How does an antibody grip a surface where small nonpolar patches lie among charged side chains? Covering the nonpolar parts releases water, but burying a charge without a partner is costly. That is the problem posed by this target, a cupin domain from Peptoniphilaceae, where the site spans strands and their connecting loops.

The binder is an antibody Fv, with its heavy chain (HC) and light chain (LC) each numbered sequentially. All structures and outcomes here are computed predictions of the interface, not measurements.

Target sequence: MKYSVKDTSAKAHNIYESDNQVVTHLNLKAGESIPSHNSDMSVVVVIYEGEIIFTEENKDYTIKAGDIITLKPNLSHSLKALEDSKLMVIKSDLK

Starting antibody: VH: QVQLVQSGAEVKKPGSSVKVSCKASGGTFSLYAISWVRQAPGQGLEWMGGIIPLFGIINYAQKFQGRVTITADESTSTAYMELSSLRSEDTAVYYCARNGRLELIYLPYYWGRGTLVTVSS VL: DIQMTQSPSTLSASVGDRVTITCRASEGVDRSFAWYQQKPGKAPKLLIYKASTLQSGVPSRFSGSRSGTEFTLTISSLQPDDFATYYCQQSGFETSTFGGGTKVEIK

The predicted pose of the binder on its target:
Amino acid sequence: MKYSVKDTSAKAHNIYESDNQVVTHLNLKAGESIPSHNSDMSVVVVIYEGEIIFTEENKDYTIKAGDIITLKPNLSHSLKALEDSKLMVIKSDLK
Amino acid sequence: QVQLVQSGAEVKKPGSSVKVSCKASGGTFSLYAISWVRQAPGQGLEWMGGIIPLFGIINYAQKFQGRVTITADESTSTAYMELSSLRSEDTAVYYCARNGRLELIYLPYYWGRGTLVTVSS
Amino acid sequence: DIQMTQSPSTLSASVGDRVTITCRASEGVDRSFAWYQQKPGKAPKLLIYKASTLQSGVPSRFSGSRSGTEFTLTISSLQPDDFATYYCQQSGFETSTFGGGTKVEIK
């Protein structure tokens, strides 16, 4: 099945959701951030516009289009947009 | 430890409105969904709607669309539910609840104690 | 909104009985599914999420299963603490729906 971004102006919305997987679209303006949190699922972040700082525990990664982040379950992380940015956050129950 | 503290019981006349508050503590408020669920005496649970404060996402059950307004104040970590045009059948306990897992948005895990709203002439 | 048809509405049982409660969704099954237990005067308690995953601290006598749009909660050997009302819930992208509830009473 094909799923598309529904509202590019919304800060966040889920594109796809099942019992074991969620895909969330984020639209962040420059200077906006997502505060520190964790998930019990594996996480993949795919940025396709802009540039963000992704922080895992104590380590920062600056990412832009062409980059991904992978994150094991239960690790604390946060995001800060350096410029207007659009990204997908894919959460999965991986065995 | 996440705690949800709701405002006190209210008695209302038909045709009026009620606004119930739900103050969250012990966790990240803005990222999680606060749901409102009501239960009339001797009846089942009804999901009314929910809000994810950081993203400004607000959703309402079709039954309550047009009568319910859900808001949040991030600075006080407080969610609000306002129900208008009250009728006697709106007499119920109104719960706020928060999801436990970020990805299970409107799946309540932490619950407030409930707020009894009585609508009578 | 998805309708959840929960059955039976009331069930009489004895300690040690196997108890089965069913919910049927009116459409699609791409949404999260949960079971709750509620005792009089208290808020509901999450038992099972994602149809079959036990919440931490829930006894192993509780189990959940799914077949298409039909969801089942099973208590393998009913205990005195299990006399309560049970609700199913489906949660989707935007909205959520509870079933009508099943009151489990002492026979």

Each mutant is built on and compared with the working design, the best so far, which is initially the starting antibody.

What does HC Leu31Met/Phe55His do? Leu31 in CDR-H1 rests against target Ile34 and His37, while Phe55 in CDR-H2 covers target Lys11, Ala12, Leu26 and Ile34. The mutant is a poorer predicted binder. It has no reliable pose from which to read contacts, but polar histidine may suit this largely nonpolar patch less well than phenylalanine.

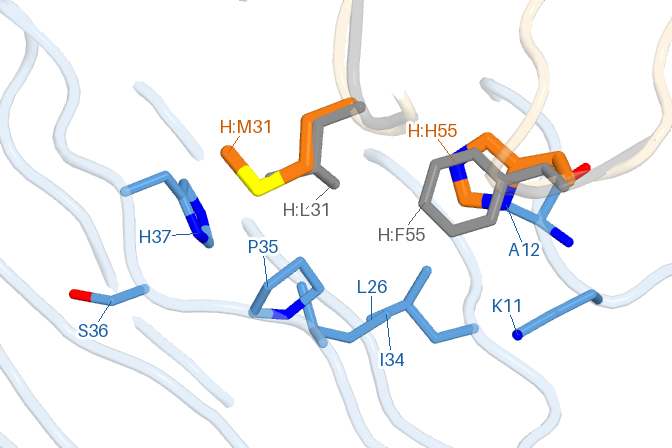
HC Leu31Met/Phe55His laid onto the earlier pose near target Leu26, Ile34 and His37, with old side chains gray, new ones orange and target residues blue. Throughout, dashed lines are the polar contacts of just the one model drawn; a bond that most other predictions lack is treated as absent in the text.

How about HC Glu103Asp with LC Val29Phe? Glu103 in CDR-H3 lies against target Val22 and Met41 and hydrogen-bonds to Ser39, close to the like charge of Asp40. Val29 in CDR-L1 has no steady contact. Predicted binding is weaker, and the pose is uncertain. The shorter acid might miss Ser39, though either mutation could be responsible.

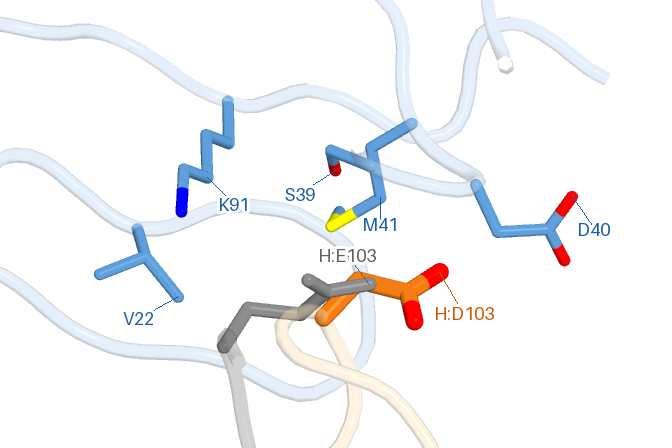
HC Glu103Asp near target Val22, Ser39, Asp40 and Met41.

What follows from LC Ser32Gln/Gly92Met? The old residues, in CDR-L1 and CDR-L3, only graze target Glu17. The pair is predicted to be neutral and is not kept. Gln32 still just brushes Glu17, and Met92 finds no steady partner. HC Leu104 gains contact with target Ala12, His13 and Asn14 while other HC contacts fall away, so gains and losses may cancel.

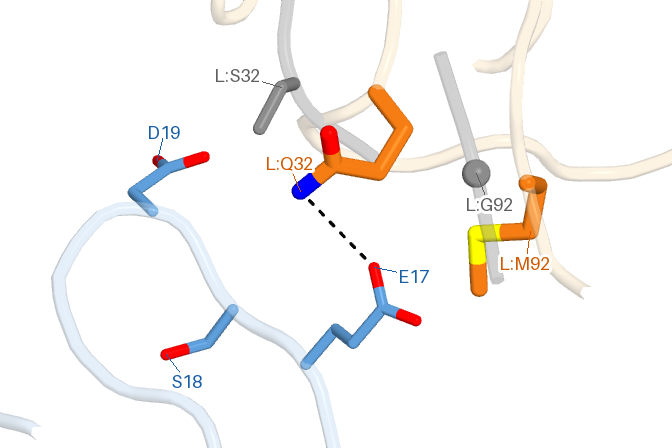
LC Ser32Gln/Gly92Met near target Glu17, Ser18 and Asp19.

How does HC Phe55Ile fare alongside LC Asp30Glu/Ser32Gly? Phe55 spans the patch around target Leu26, whereas Asp30 skims target Glu17 and Ser18, and Ser32 skims Glu17. This mutant scores below the working design, with no dependable pose. Isoleucine is nonpolar, but it may lack the reach of the ring.

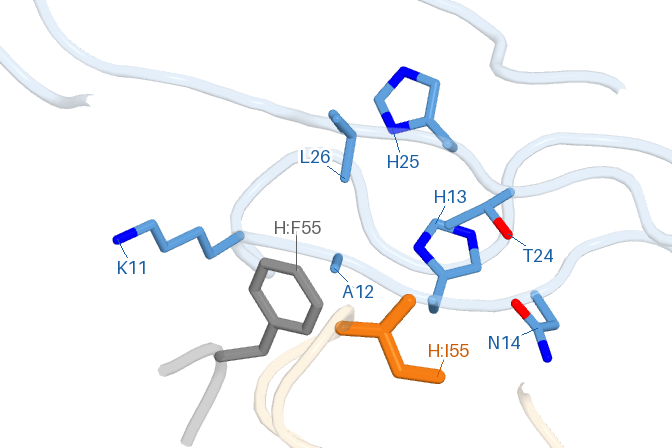
HC Phe55Ile laid onto the earlier pose near target Lys11, Ala12 and Leu26.

What happens with HC Thr28His/Glu103Leu? Thr28 in CDR-H1 lightly touches target Pro35 and Ser36, and Glu103 bonds to target Ser39 beside Asp40. Predicted binding is about the same, so the working design stays. His28 makes no steady contact, and Leu103 forms a backbone hydrogen bond to target Asn14. HC Arg101 adds a salt bridge to target Asp93, and HC Leu104 meets target Asn14 and Thr24. The glutamate's original contacts appear replaceable.

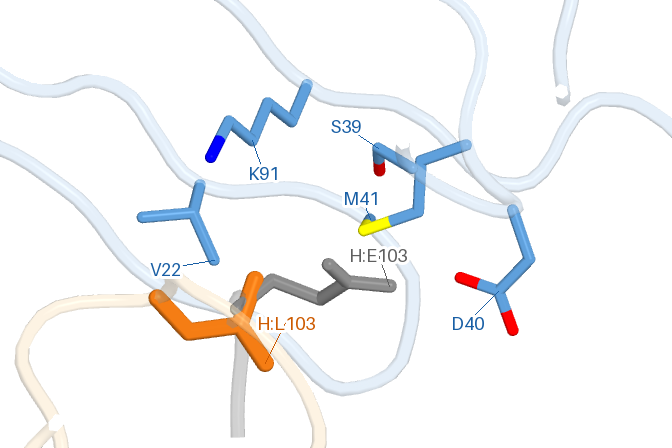
HC Glu103Leu near target Val22, Ser39, Asp40 and Met41.

What is the effect of HC Arg101Asn with LC Phe93Gly? Arg101 in CDR-H3 forms a salt bridge with target Asp40, and Phe93 in CDR-L3 lies along target Asn14 through Glu17. The combination is predicted to be deleterious and cannot be placed confidently. Losing either the charge pair or the ring's broad surface could explain that.

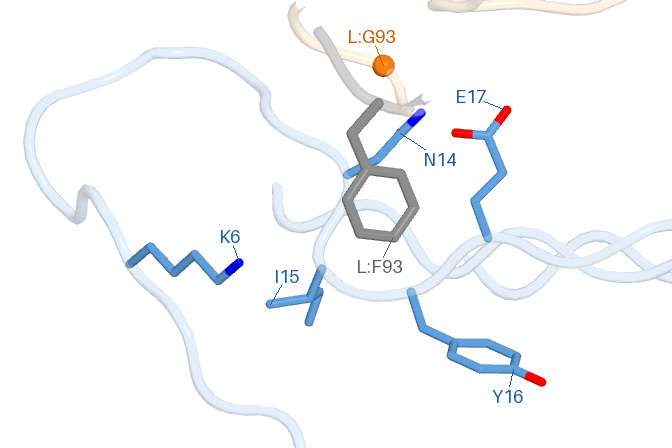
LC Phe93Gly near target Asn14, Ile15, Tyr16 and Glu17.

And HC Phe55Arg with LC Phe93Tyr? Both old rings press on the target, the first around Leu26 and the second around Tyr16. The modelled interaction gets weaker, with no trustworthy pose. Arginine would bring a positive charge to a mostly nonpolar patch beside target Lys11, a plausible penalty, although the tyrosine may contribute too.

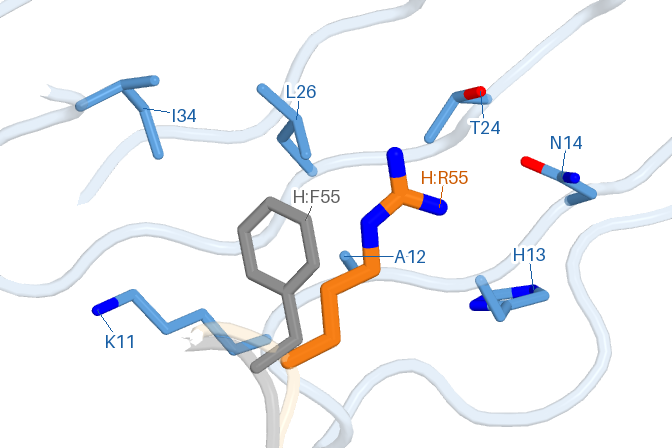
HC Phe55Arg laid onto the earlier pose near target Lys11, Leu26 and Ile34.

Where does HC Ile57Arg/Leu102Tyr with LC Phe93Trp lead? Ile57 in CDR-H2 touches target Ala12, Leu102 in CDR-H3 touches target His37, and Phe93 follows the stretch around target Tyr16. The result is a poorer predicted binder whose placement is unresolved. Every new side chain is larger and more polar, so crowding or buried polar groups may be involved.

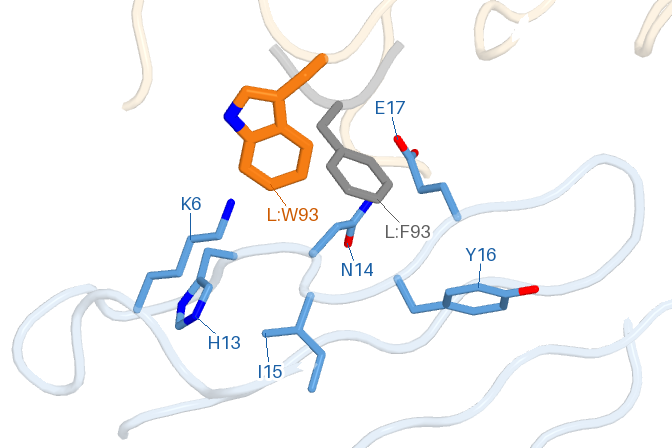
LC Phe93Trp near target Asn14, Ile15, Tyr16 and Glu17.

What comes of HC Leu54Asp/Glu103Phe? Leu54 in CDR-H2 leans on target Ile34, and Glu103 sits by target Val22, Ser39 and Met41. Predicted binding is weaker, and no convincing pose emerges. Aspartate would replace a hydrophobic contact with a charge that Ile34 cannot satisfy, though the ring at 103 might also fit badly.

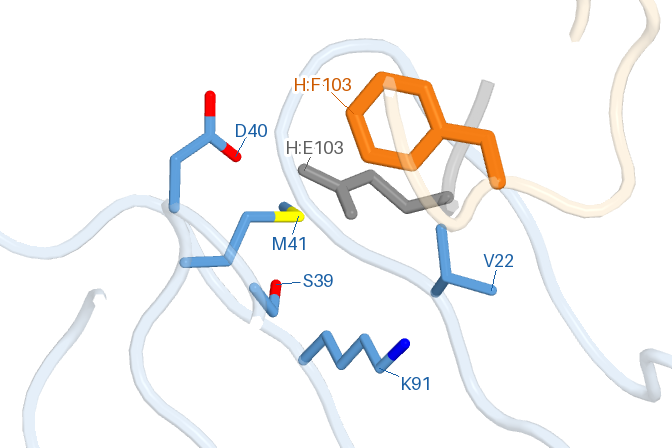
HC Glu103Phe laid onto the earlier pose near target Val22, Asp40 and Met41.

How does HC Leu102Phe with LC Val29Phe/Asp30Trp compare? Leu102 contacts target His37, Val29 has no steady partner, and Asp30 barely reaches target Glu17 and Ser18. The mutant is a better predicted binder and becomes the working design. Phe102 keeps His37, Phe29 makes no steady contact, and Trp30 lies across target Tyr16, Glu17 and Ser18. HC Leu104 gains target Ala12, His13 and Asn14, while the HC contacts of Phe55 with target Leu26, Ile57 with Ala12 and Glu103 with Met41 disappear. Trading an acid near Glu17 for a broad ring plausibly helps, but no mutation is tested alone.

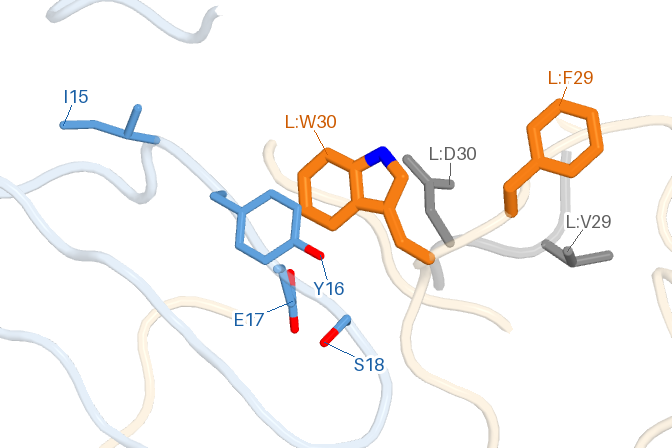
LC Val29Phe/Asp30Trp near target Tyr16, Glu17 and Ser18.

What does HC Gly56Asp/Glu103Asp do on this background? Neither Gly56 in CDR-H2 nor, by now, Glu103 touches the target steadily. The modelled interaction gets stronger, and both mutations are carried forward. Asp56 forms a salt bridge with target Lys11, HC Phe55 regains target Leu26, and Asp103 has no steady contact. The new charge pair is the likeliest reason. Glu103Asp also appeared in a weaker mutant, so its effect may depend on its context.

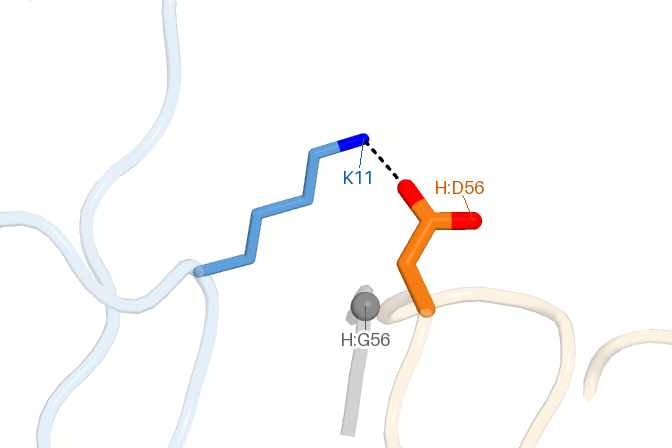
HC Gly56Asp beside target Lys11.

What about HC Phe55Ile/Leu104Phe? Phe55 again reaches target Lys11, Ala12, Leu26 and Ile34, and Leu104 in CDR-H3 nestles against target Ala12, His13, Asn14 and Thr24. The mutant scores below the working design. Its pose shifts, with Ile55 keeping only Lys11 and Ala12, and Phe104 only Ala12 and Thr24. HC Thr28 leaves target Pro35, HC Leu54 leaves Ile34, and LC Tyr49 loses a hydrogen bond to Asp40. Shape seems to matter here as well as hydrophobicity.

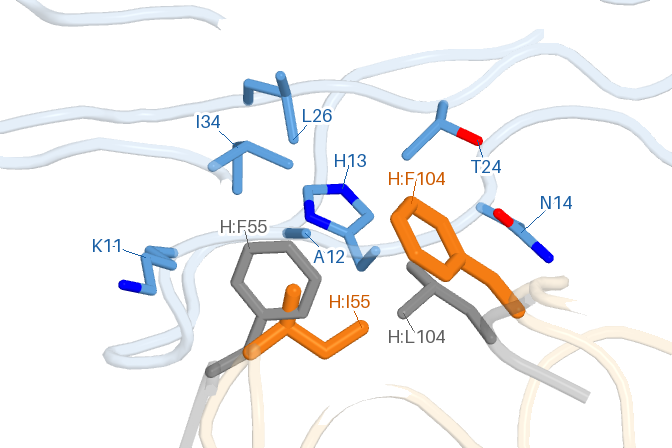
HC Phe55Ile/Leu104Phe near target Ala12, Asn14, Thr24 and Leu26.

How does the interface respond to HC Leu54Ile with LC Ser91Gly? Leu54 now touches target Ile34 and Pro35, while Ser91 in CDR-L3 grazes target Glu17. The pair is predicted to be beneficial and joins the working design. Ile54 keeps only Ile34, and Gly91 has no steady contact. LC Trp30 gains packing and a backbone hydrogen bond with target Asp19, and LC Arg31 reaches target Val22, although LC Tyr49 loses its bond to Asp40. The mutated residues' own contacts do not explain the gain, which may come from CDR-L1 settling differently.

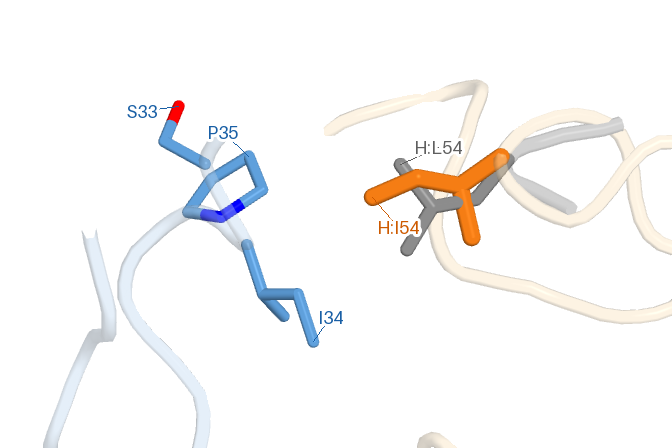
HC Leu54Ile near target Ser33, Ile34 and Pro35.

What changes with HC Ile54Thr and LC Tyr49Phe? Ile54 rests on target Ile34, and the framework residue Tyr49 only brushes target Asp40. Predicted binding is far weaker. Thr54 leaves Ile34 and merely skims target Lys11, while Phe49 has no steady contact. LC Arg31 gains target Asp19, but LC Trp30 loses its bond there, HC Phe55 loses target Leu26, and HC Thr28 loses Pro35. A smaller, polar residue at 54 probably holds CDR-H2 less well, though the missing tyrosine hydroxyl could also matter.

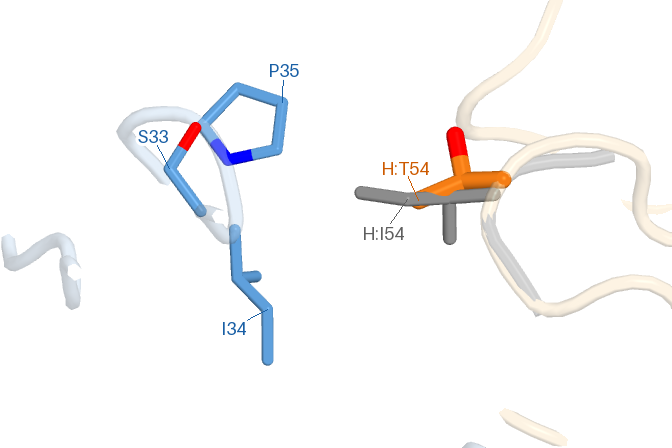
HC Ile54Thr near target Ser33, Ile34 and Pro35.

How does HC Asn99Pro/Arg101Asp turn out? Asn99 in CDR-H3 has no steady contact, and Arg101 now hydrogen-bonds to target Asn38 and lies against Asp40. This is a much poorer predicted binder, without a credible pose. Aspartate would face the like charge of Asp40, and proline could distort the loop.

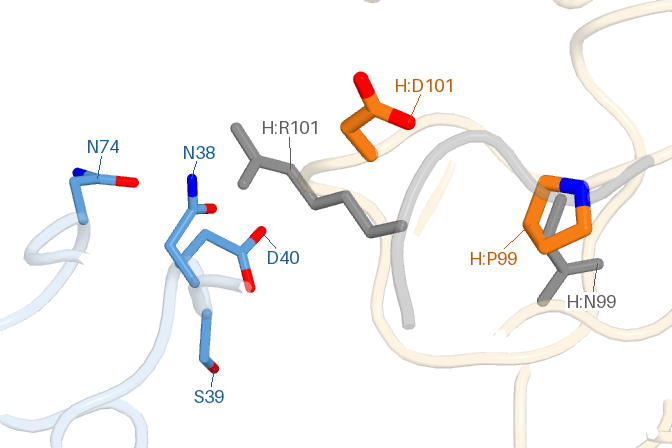
HC Asn99Pro/Arg101Asp laid onto the earlier pose near target Asn38 and Asp40.

What results from HC Phe55Pro with LC Lys50Arg? Phe55 covers the patch around target Leu26, and Lys50 in CDR-L2 forms salt bridges with target Asp40 and Asp93. The mutant scores far below the working design, and its pose is undetermined. Arginine keeps the charge, so suspicion falls more on proline, which removes the aromatic surface and constrains the backbone.

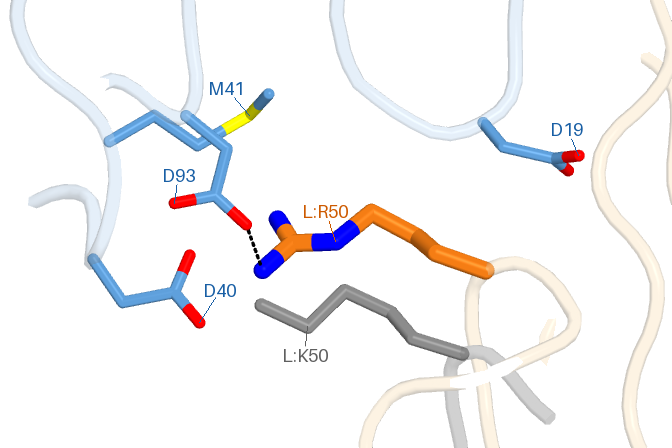
LC Lys50Arg near target Asp19, Asp40 and Asp93.

What does HC Ile54Ser/Phe102Tyr/Leu104Tyr bring? Ile54 touches target Ile34, Phe102 touches target Ile34 and His37, and Leu104 fits between target Ala12, His13, Asn14 and Thr24. The modelled interaction gets much weaker. In a shifted pose, Ser54 makes a backbone hydrogen bond to target Lys11, Tyr102 meets target His37 and Lys91, and Tyr104 has no steady contact. HC Phe55 and Asp56 both lose Lys11, and HC Thr28 loses target Pro35. Added hydroxyls apparently cannot replace the lost nonpolar packing.

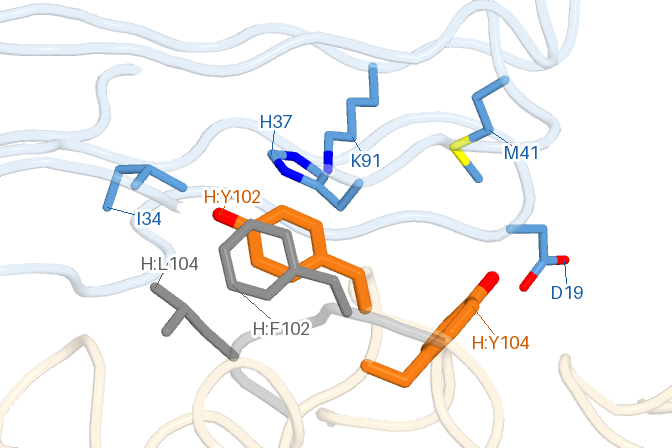
HC Phe102Tyr/Leu104Tyr near target Ile34, His37 and Lys91, with the old binder laid onto the new pose.

The best design overall carries HC Leu54Ile/Gly56Asp/Leu102Phe/Glu103Asp and LC Val29Phe/Asp30Trp/Ser91Gly. It is a far better predicted binder than the starting antibody, with a moderately confident interface.

Final antibody: VH: QVQLVQSGAEVKKPGSSVKVSCKASGGTFSLYAISWVRQAPGQGLEWMGGIIPIFDIINYAQKFQGRVTITADESTSTAYMELSSLRSEDTAVYYCARNGRFDLIYLPYYWGRGTLVTVSS VL: DIQMTQSPSTLSASVGDRVTITCRASEGFWRSFAWYQQKPGKAPKLLIYKASTLQSGVPSRFSGSRSGTEFTLTISSLQPDDFATYYCQQGGFETSTFGGGTKVEIK

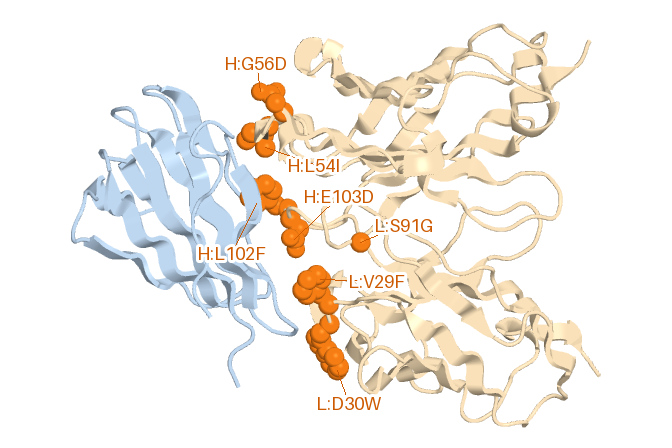
The whole final complex, with the target pale blue, the binder pale orange and side chains that differ from the start as orange spheres.

What, then, does this target want? The predictions favor closely fitted nonpolar side chains on the HC: Ile54 on target Ile34, Phe55 across Lys11, Ala12, Leu26 and Ile34, Phe102 on Ile34 and His37, and Leu104 around Asn14 and Thr24. HC Thr28 and Leu31 add contact with target Pro35. On the LC, they favor rings at 29 and 30, which end up along target Glu17 through Asp19, with Arg31 against target Val22.

Around this packing, the predictions favor complementary charges: HC Asp56 for target Lys11, HC Arg101 by target Asn38 and Asp40, LC Lys50 between target Asp40 and Asp93, and LC Arg66 for target Asp19. HC 103 needs no steady contact.

Because mutations always come in groups, the cautions are inferences. The predictions argue against replacing HC Phe55 or Arg101, putting polar residues at HC 54, tyrosine at HC 102 or rings at HC 104. Mutants replacing LC Phe93 in the starting antibody also score lower, although that residue makes no steady contact in the final model.